The target was an M10 family metallopeptidase C-terminal domain-containing protein from Neisseriaceae, possibly a single domain of it. The binding site spread across strands and adjoining loops, mixing hydrophobic side chains with polar and charged ones.

Target sequence: MSGEEGNDFLYGMGGNDTLSGGNGNDHLNGGDGDDYLAGGLGSDTIITGAGRDTVAFTAADIREGSIDRLLDFNPETDKLDLSGMRSLLTGSNANLSWSKMFVDKDPEVILQKDHPYLIFDTEQQTLAYRAAGSSSSTVFAKSDSDDPSKWLDASNIIG

Starting binder, a 118-residue nanobody: QVQLQESGGGLVQPGGSLRLSCAASGSDSSLDNAGWYRQVPGKERELVATIFSDDDTEFADSARGRFTISRGNAKNTVYLQMNNLKPEDTAVYYCWSLNKAERGVFTWGQGTQVTVSS

None of these binders was made or assayed, so all structures and outcomes are predictions. Residues are numbered sequentially along each chain, not by an antibody scheme. Every replacement was in the binder, and each trial was built on and compared with the current lead, the best design up to that point.

Trial 1 made the replacement W96→D in CDR3, where the tryptophan had rested against target H27. The variant ranked far worse and could not be placed reliably on the target. Exchanging a broad ring for a small charged group probably removed packing needed by the interface or by the nanobody itself.

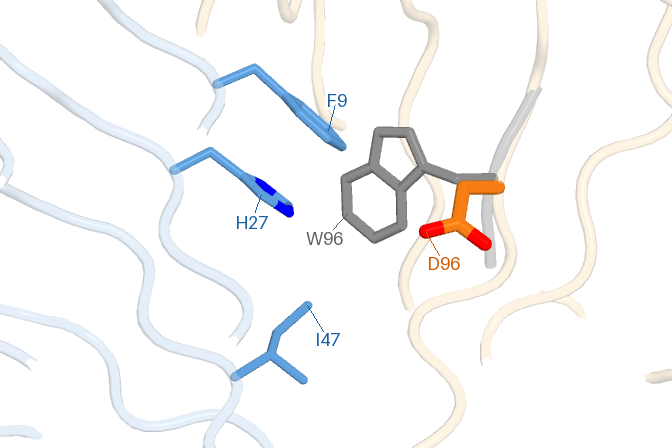
W96→D overlaid on the earlier pose, with the old side chain gray, the new one orange and target F9, H27 and I47 blue. Throughout, dashed lines are the polar contacts of just the one model drawn; the text counts only contacts that most of the models share.

Trial 2 combined F52→W and F59→S in CDR2 with G104→S and F106→L in CDR3. F52 had lain against target T45, R69 and L71, and F59 had grazed target N7. The G104 backbone had hydrogen-bonded to target D72, while F106 had covered target N29 and I47. This combination was predicted to bind far more weakly. No dependable pose emerged, and no single replacement could be blamed.

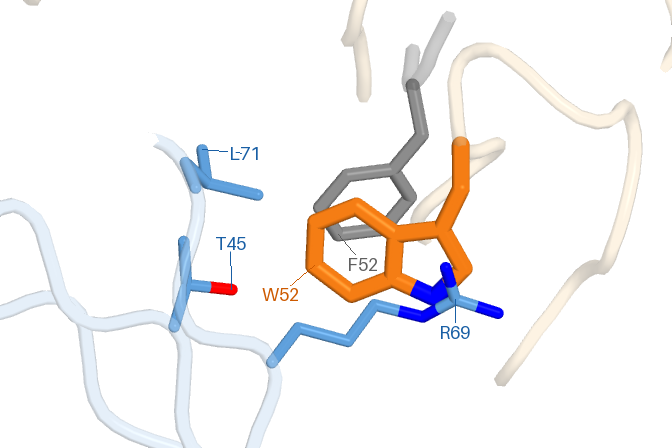
F52→W beside target T45, R69 and L71.

Trial 3 introduced S53→A, K100→D and F106→M. S53 had hydrogen-bonded to target D144, K100 had formed a salt bridge with that aspartate and touched target D146, and F106 had met target N29 and I47. A much weaker binder was expected, and its placement was uncertain. A negative charge beside two aspartates may have been repelled, although that replacement was not tested alone.

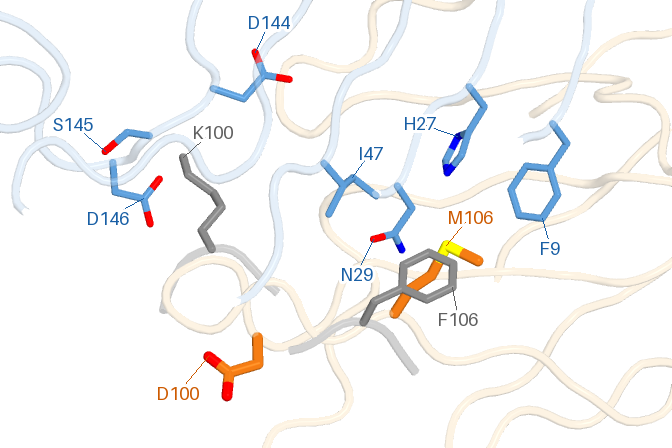
F106→M and K100→D with target F9, H27, N29, I47 and D144 to D146.

Trial 4 brought together N33→H, L98→F and K100→P. N33, in CDR1, had touched target L71 and hydrogen-bonded to target D144, the salt-bridge partner of K100. L98 had packed against target I47, L71 and D72. The set was predicted to destabilize the complex greatly. Without a credible pose, the contacts offered no explanation.

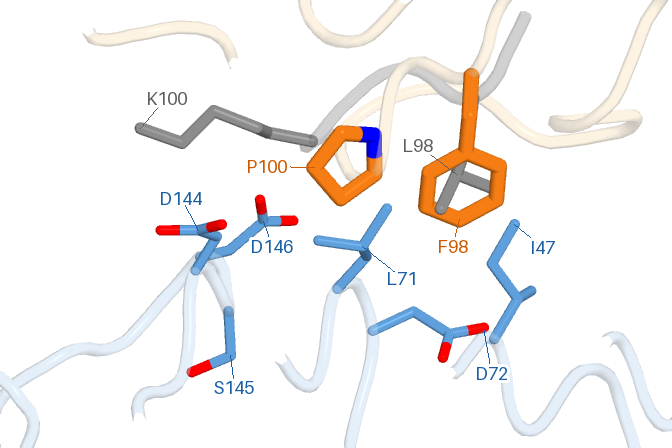
L98→F and K100→P with target I47, L71, D72 and D144 to D146.

Trial 5 tested S53→P, E58→Q and A101→S. S53 had supplied a hydrogen bond to target D144, whereas E58 had only brushed target S43 and T45, and A101 target D146. The design ranked far worse, with no well-defined binding position. Proline lacks serine's hydroxyl and restricts the backbone, so it may have disturbed CDR2.

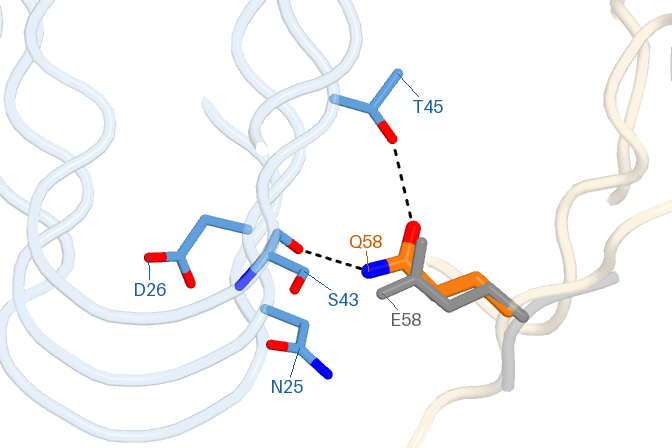
E58→Q near target N25, D26, S43 and T45.

Trial 6 made D32→R, S53→R, K100→P and F106→E. Binder D32, in CDR1, had lacked a steady contact, S53 and K100 had both engaged target D144, and F106 had lain on target N29 and I47. The variant was predicted to bind more tightly and became the current lead, carrying all four replacements forward.

In a shifted pose, R53 hydrogen-bonded to the backbone of target D144 and S145 and formed a salt bridge with target D146. E106 hydrogen-bonded to target H27 and N29 while still touching target I47. P100 made only glancing contacts, R32 found no steady partner, and N33 lost its hydrogen bond to target D144. Arginine plausibly took over from the lost lysine at the acidic loop, while glutamate suited its polar neighbors, but their contributions could not be separated.

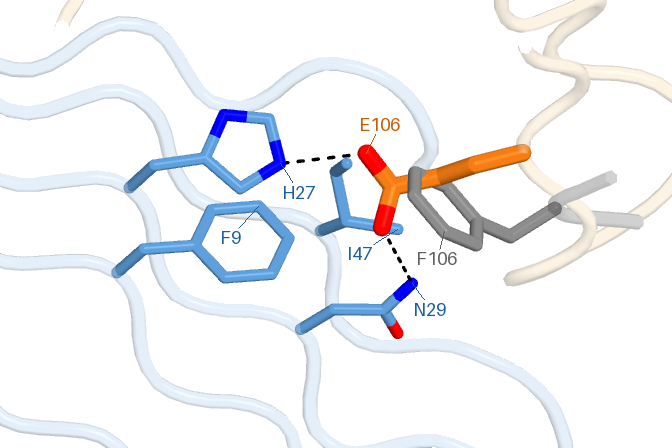
F106→E beside target F9, H27, N29 and I47.

Trial 7 applied F52→Y, E58→D, L98→G and G104→D. F52 had contacted target R69, L71 and D144, and E58 had skimmed target N25, S43 and T45. L98 had covered target I47 and L71, and the G104 backbone had bonded to target N29 and D72. Predicted binding was far weaker, and no pose was trustworthy. Stripping a hydrophobic side chain from position 98 and placing an acid near target D72 were both possible causes.

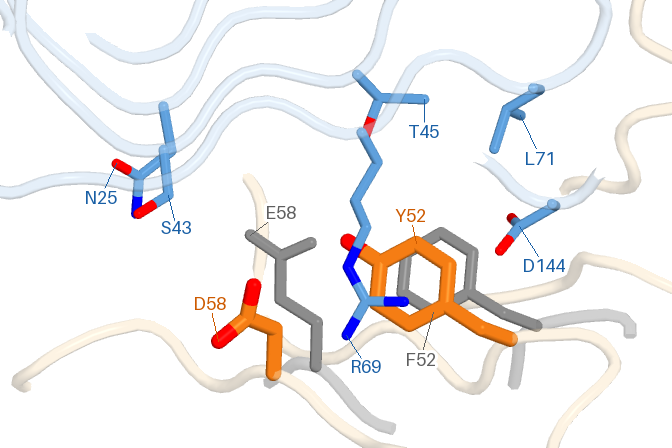
F52→Y and E58→D with target N25, S43, T45, R69, L71 and D144.

Trial 8 made N33→H alone, at a position where the asparagine had leaned on target L71. The replacement was predicted to stabilize the complex and joined the current lead. H33 hydrogen-bonded to the backbone of target L71 and packed against target L71 and D144, although binder D54 lost its salt bridge with target R69. The larger polar ring probably filled this space better. The same replacement had been part of trial 4, showing how a losing combination can contain a change that helps in another setting.

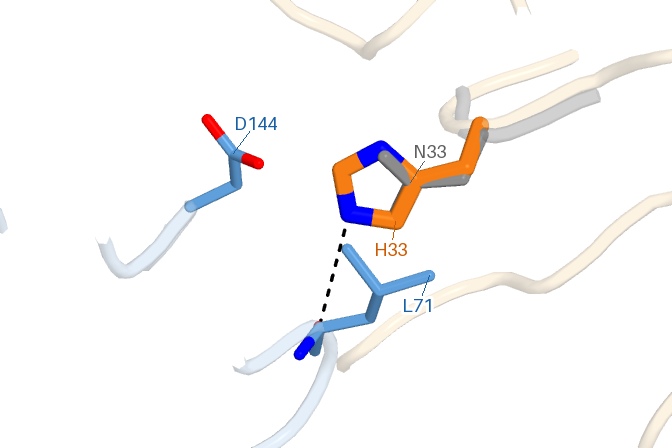
N33→H beside target L71 and D144.

Trial 9 combined F52→A, L98→F and G104→R. F52 had rested on target R69 and L71, L98 had met target I47 and L71, and G104 had made backbone bonds to target N29 and D72. The variant ranked far worse and had no convincing placement. Losing the ring at 52 or crowding the backbone at 104 could have been responsible.

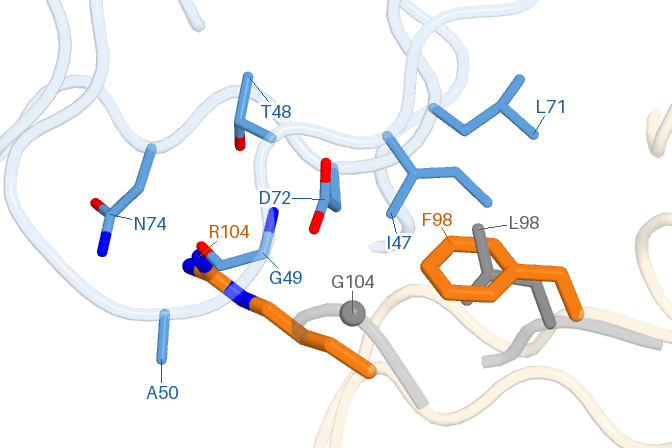
G104→R and L98→F with target I47 to A50, L71, D72 and N74.

Trial 10 tested A101→K in CDR3, where the alanine had just reached target D146. This design was expected to be a weaker binder. K101 found no steady partner despite the nearby acid. Binder R32 gained a salt bridge with target D146, but P100 and R103 lost their packing against target D72. These mixed changes did not clearly explain the decline.

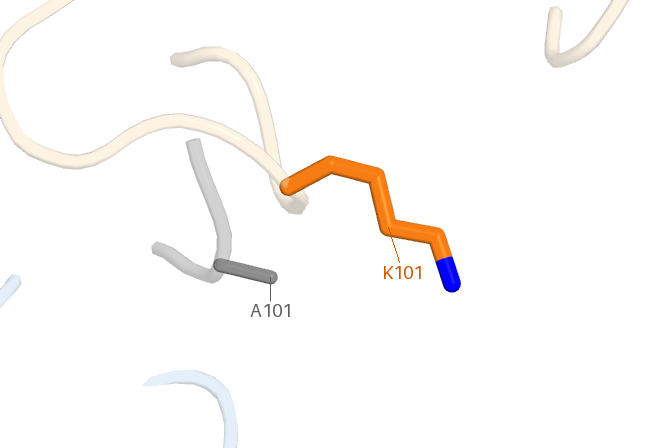
A101→K with the old binder overlaid on the new pose and no target residue near enough to draw.

Trial 11 introduced R53→W, D56→G and G104→D. R53 had held the target loop from D144 to D146, D56 had paired with target R69, and G104 had bonded to target N29 and D72. The changes were predicted to destabilize the complex severely, leaving the pose unresolved. Removing the charged partners of two salt bridges probably contributed, as may the loss of glycine at 104.

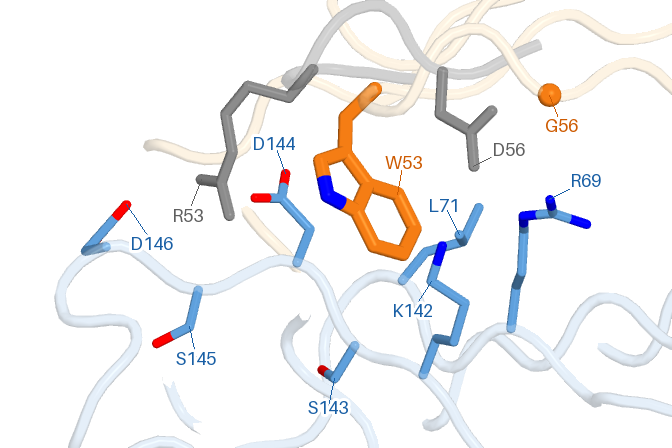
R53→W and D56→G with target R69, L71 and K142 to D146.

Trial 12 made E58→L, A101→N and R103→Y. E58 had lightly touched target S43 and R69, and A101 target D146. R103 had packed against target G49, D72 and N74, hydrogen-bonded to target T77 and the G49 backbone, and formed a salt bridge with target D78. The variant was predicted to bind far more weakly.

Y103 kept the packing but lost those polar bonds, L58 made only faint contacts, and N101 gained a hydrogen bond to target D146. The likeliest reading was that position 103 needed arginine's charge and hydrogen-bond donors as well as bulk, though the trial did not isolate it.

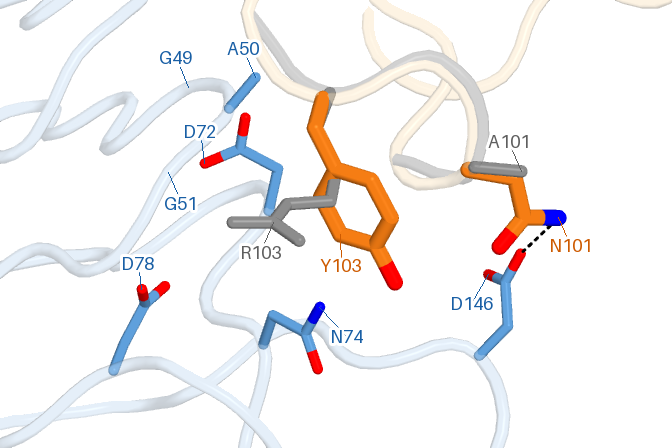
R103→Y and A101→N with target G49 to G51, D72, N74, D78 and D146.

Trial 13 joined D56→S, R103→N, G104→S and E106→D. D56 and R103 had formed salt bridges with target R69 and D78, respectively. G104 had bonded to target N29 and D72, and E106 to target Y11, H27 and N29. The design ranked far below the current lead, with no reliable pose. The shorter side chains at 56, 103 and 106 may have been unable to reach their partners.

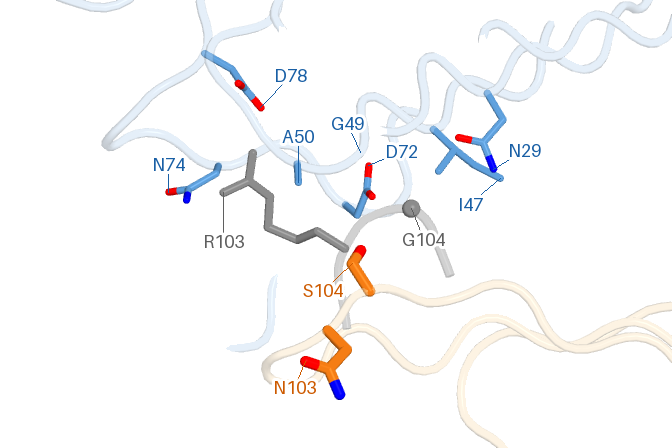
R103→N and G104→S overlaid on the earlier pose, with target N29, I47, G49, A50, D72, N74 and D78.

Trial 14 altered CDR3 with L98→V, P100→W, R103→D and G104→L. L98 had touched target I47 and L71, while the other three had all contacted target D72, with R103 also pairing with target D78. A far weaker binder was expected, and its position could not be settled. Reversing a positive charge among target aspartates was one likely cost, and added bulk at 100 and 104 another.

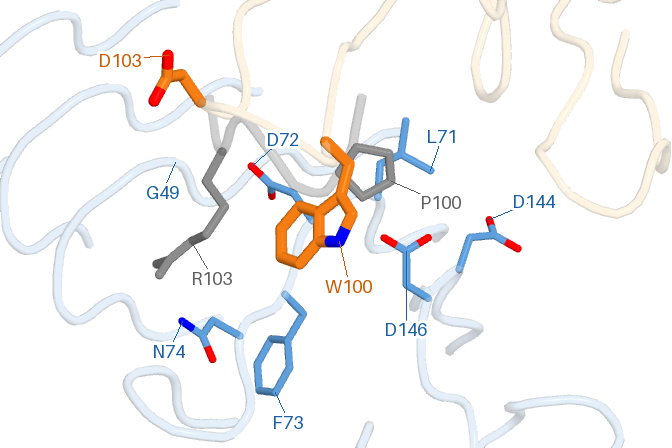
R103→D and P100→W overlaid on the earlier pose, with target G49, L71 to N74, D144 and D146.

Trial 15 combined E58→L, L98→F and A101→K. E58 had grazed target S43 and R69, L98 had lain on target I47 and L71, and A101 had brushed target D146. The design ranked better, and all three replacements passed into the current lead.

L58 packed against target N25, F98 spanned target I47, L71 and D72, and K101 touched target D146. Binder D54 regained its salt bridge with target R69, while H33 lost its bond to the target L71 backbone and R103 its bond to target T77. Broader packing may have outweighed these losses. Each replacement had already appeared in a losing trial, and A101→K had ranked worse alone, so the gain could be assigned only to the combination.

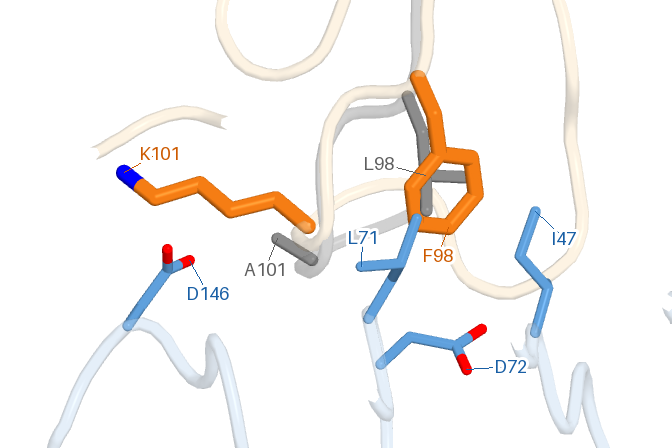
L98→F and A101→K with target I47, L71, D72 and D146.

Trial 16 tested D54→G, D56→Y and E106→D. Both CDR2 aspartates had formed salt bridges with target R69, and E106 had hydrogen-bonded to target H27 and N29. The set was predicted to destabilize the complex greatly. G54 had no steady contact, Y56 merely rested against target R69, and D106 scarcely reached the surface. Losing both charge pairs and shortening the acid at 106 by one methylene probably shared the cost.

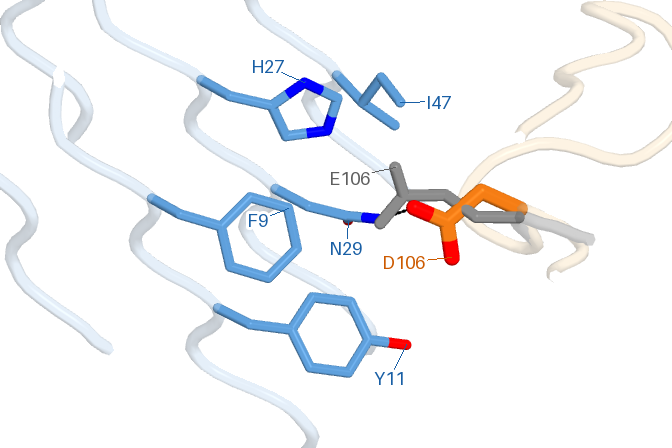
E106→D beside target F9, Y11, H27, N29 and I47.

Trial 17 made F59→N, F98→I, R103→H and G104→V. F59 had skimmed target N25, and F98 had covered target I47, L71 and D72. R103 had formed salt bridges with target D53 and D78, and G104 backbone bonds with target N29 and D72. The variant was predicted to bind far more weakly and lacked a dependable pose. Histidine, shorter and mostly uncharged, was probably a poor substitute for arginine, and valine may have distorted the neighboring backbone.

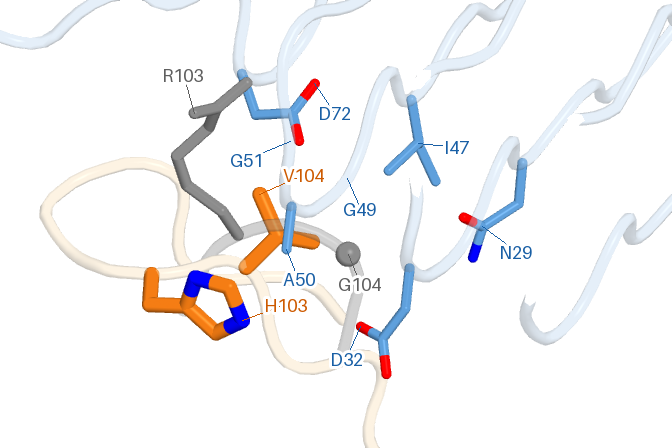
R103→H and G104→V with target N29, D32, I47, G49 to G51 and D72.

The best design overall came from trial 15 and carried D32→R, N33→H, S53→R, E58→L, L98→F, K100→P, A101→K and F106→E. It ranked far better than the starting nanobody, although its predicted interface was only moderately confident.

Final sequence: QVQLQESGGGLVQPGGSLRLSCAASGSDSSLRHAGWYRQVPGKERELVATIFRDDDTLFADSARGRFTISRGNAKNTVYLQMNNLKPEDTAVYYCWSFNPKERGVETWGQGTQVTVSS

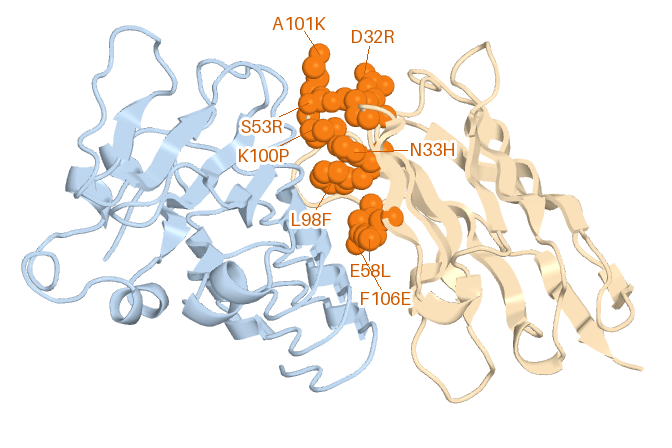
The final complex, with the target pale blue, the binder pale orange and the side chains that differ from the start as orange spheres.

The predictions favored a binder that covered target I47 and L71 with rings and matched the charges around them. Binder H33, F52, W96 and F98 all gathered on target L71, with F98 also covering target I47 and W96 meeting target H27. Single replacements supported histidine over asparagine at 33 and tryptophan over aspartate at 96. The other preferences were inferred from combined changes and their contacts.

Around that center, the favored design used arginine at binder position 53 for the target's D144 to D146 loop, arginine at 103 for target D53 and D78, and aspartates at 54 and 56 for target R69. Glutamate at 106 had the length to reach target H27 and N29, and glycine at 104 offered its backbone to target N29 and D72. Every variant that replaced binder F52, D56, R103 or G104 ranked far worse, though none of these was changed alone. The predictions therefore argued against hollowing out the aromatic center, shortening or reversing the paired charges, adding a side chain at 104, or assuming that any positive charge near an acidic loop would help.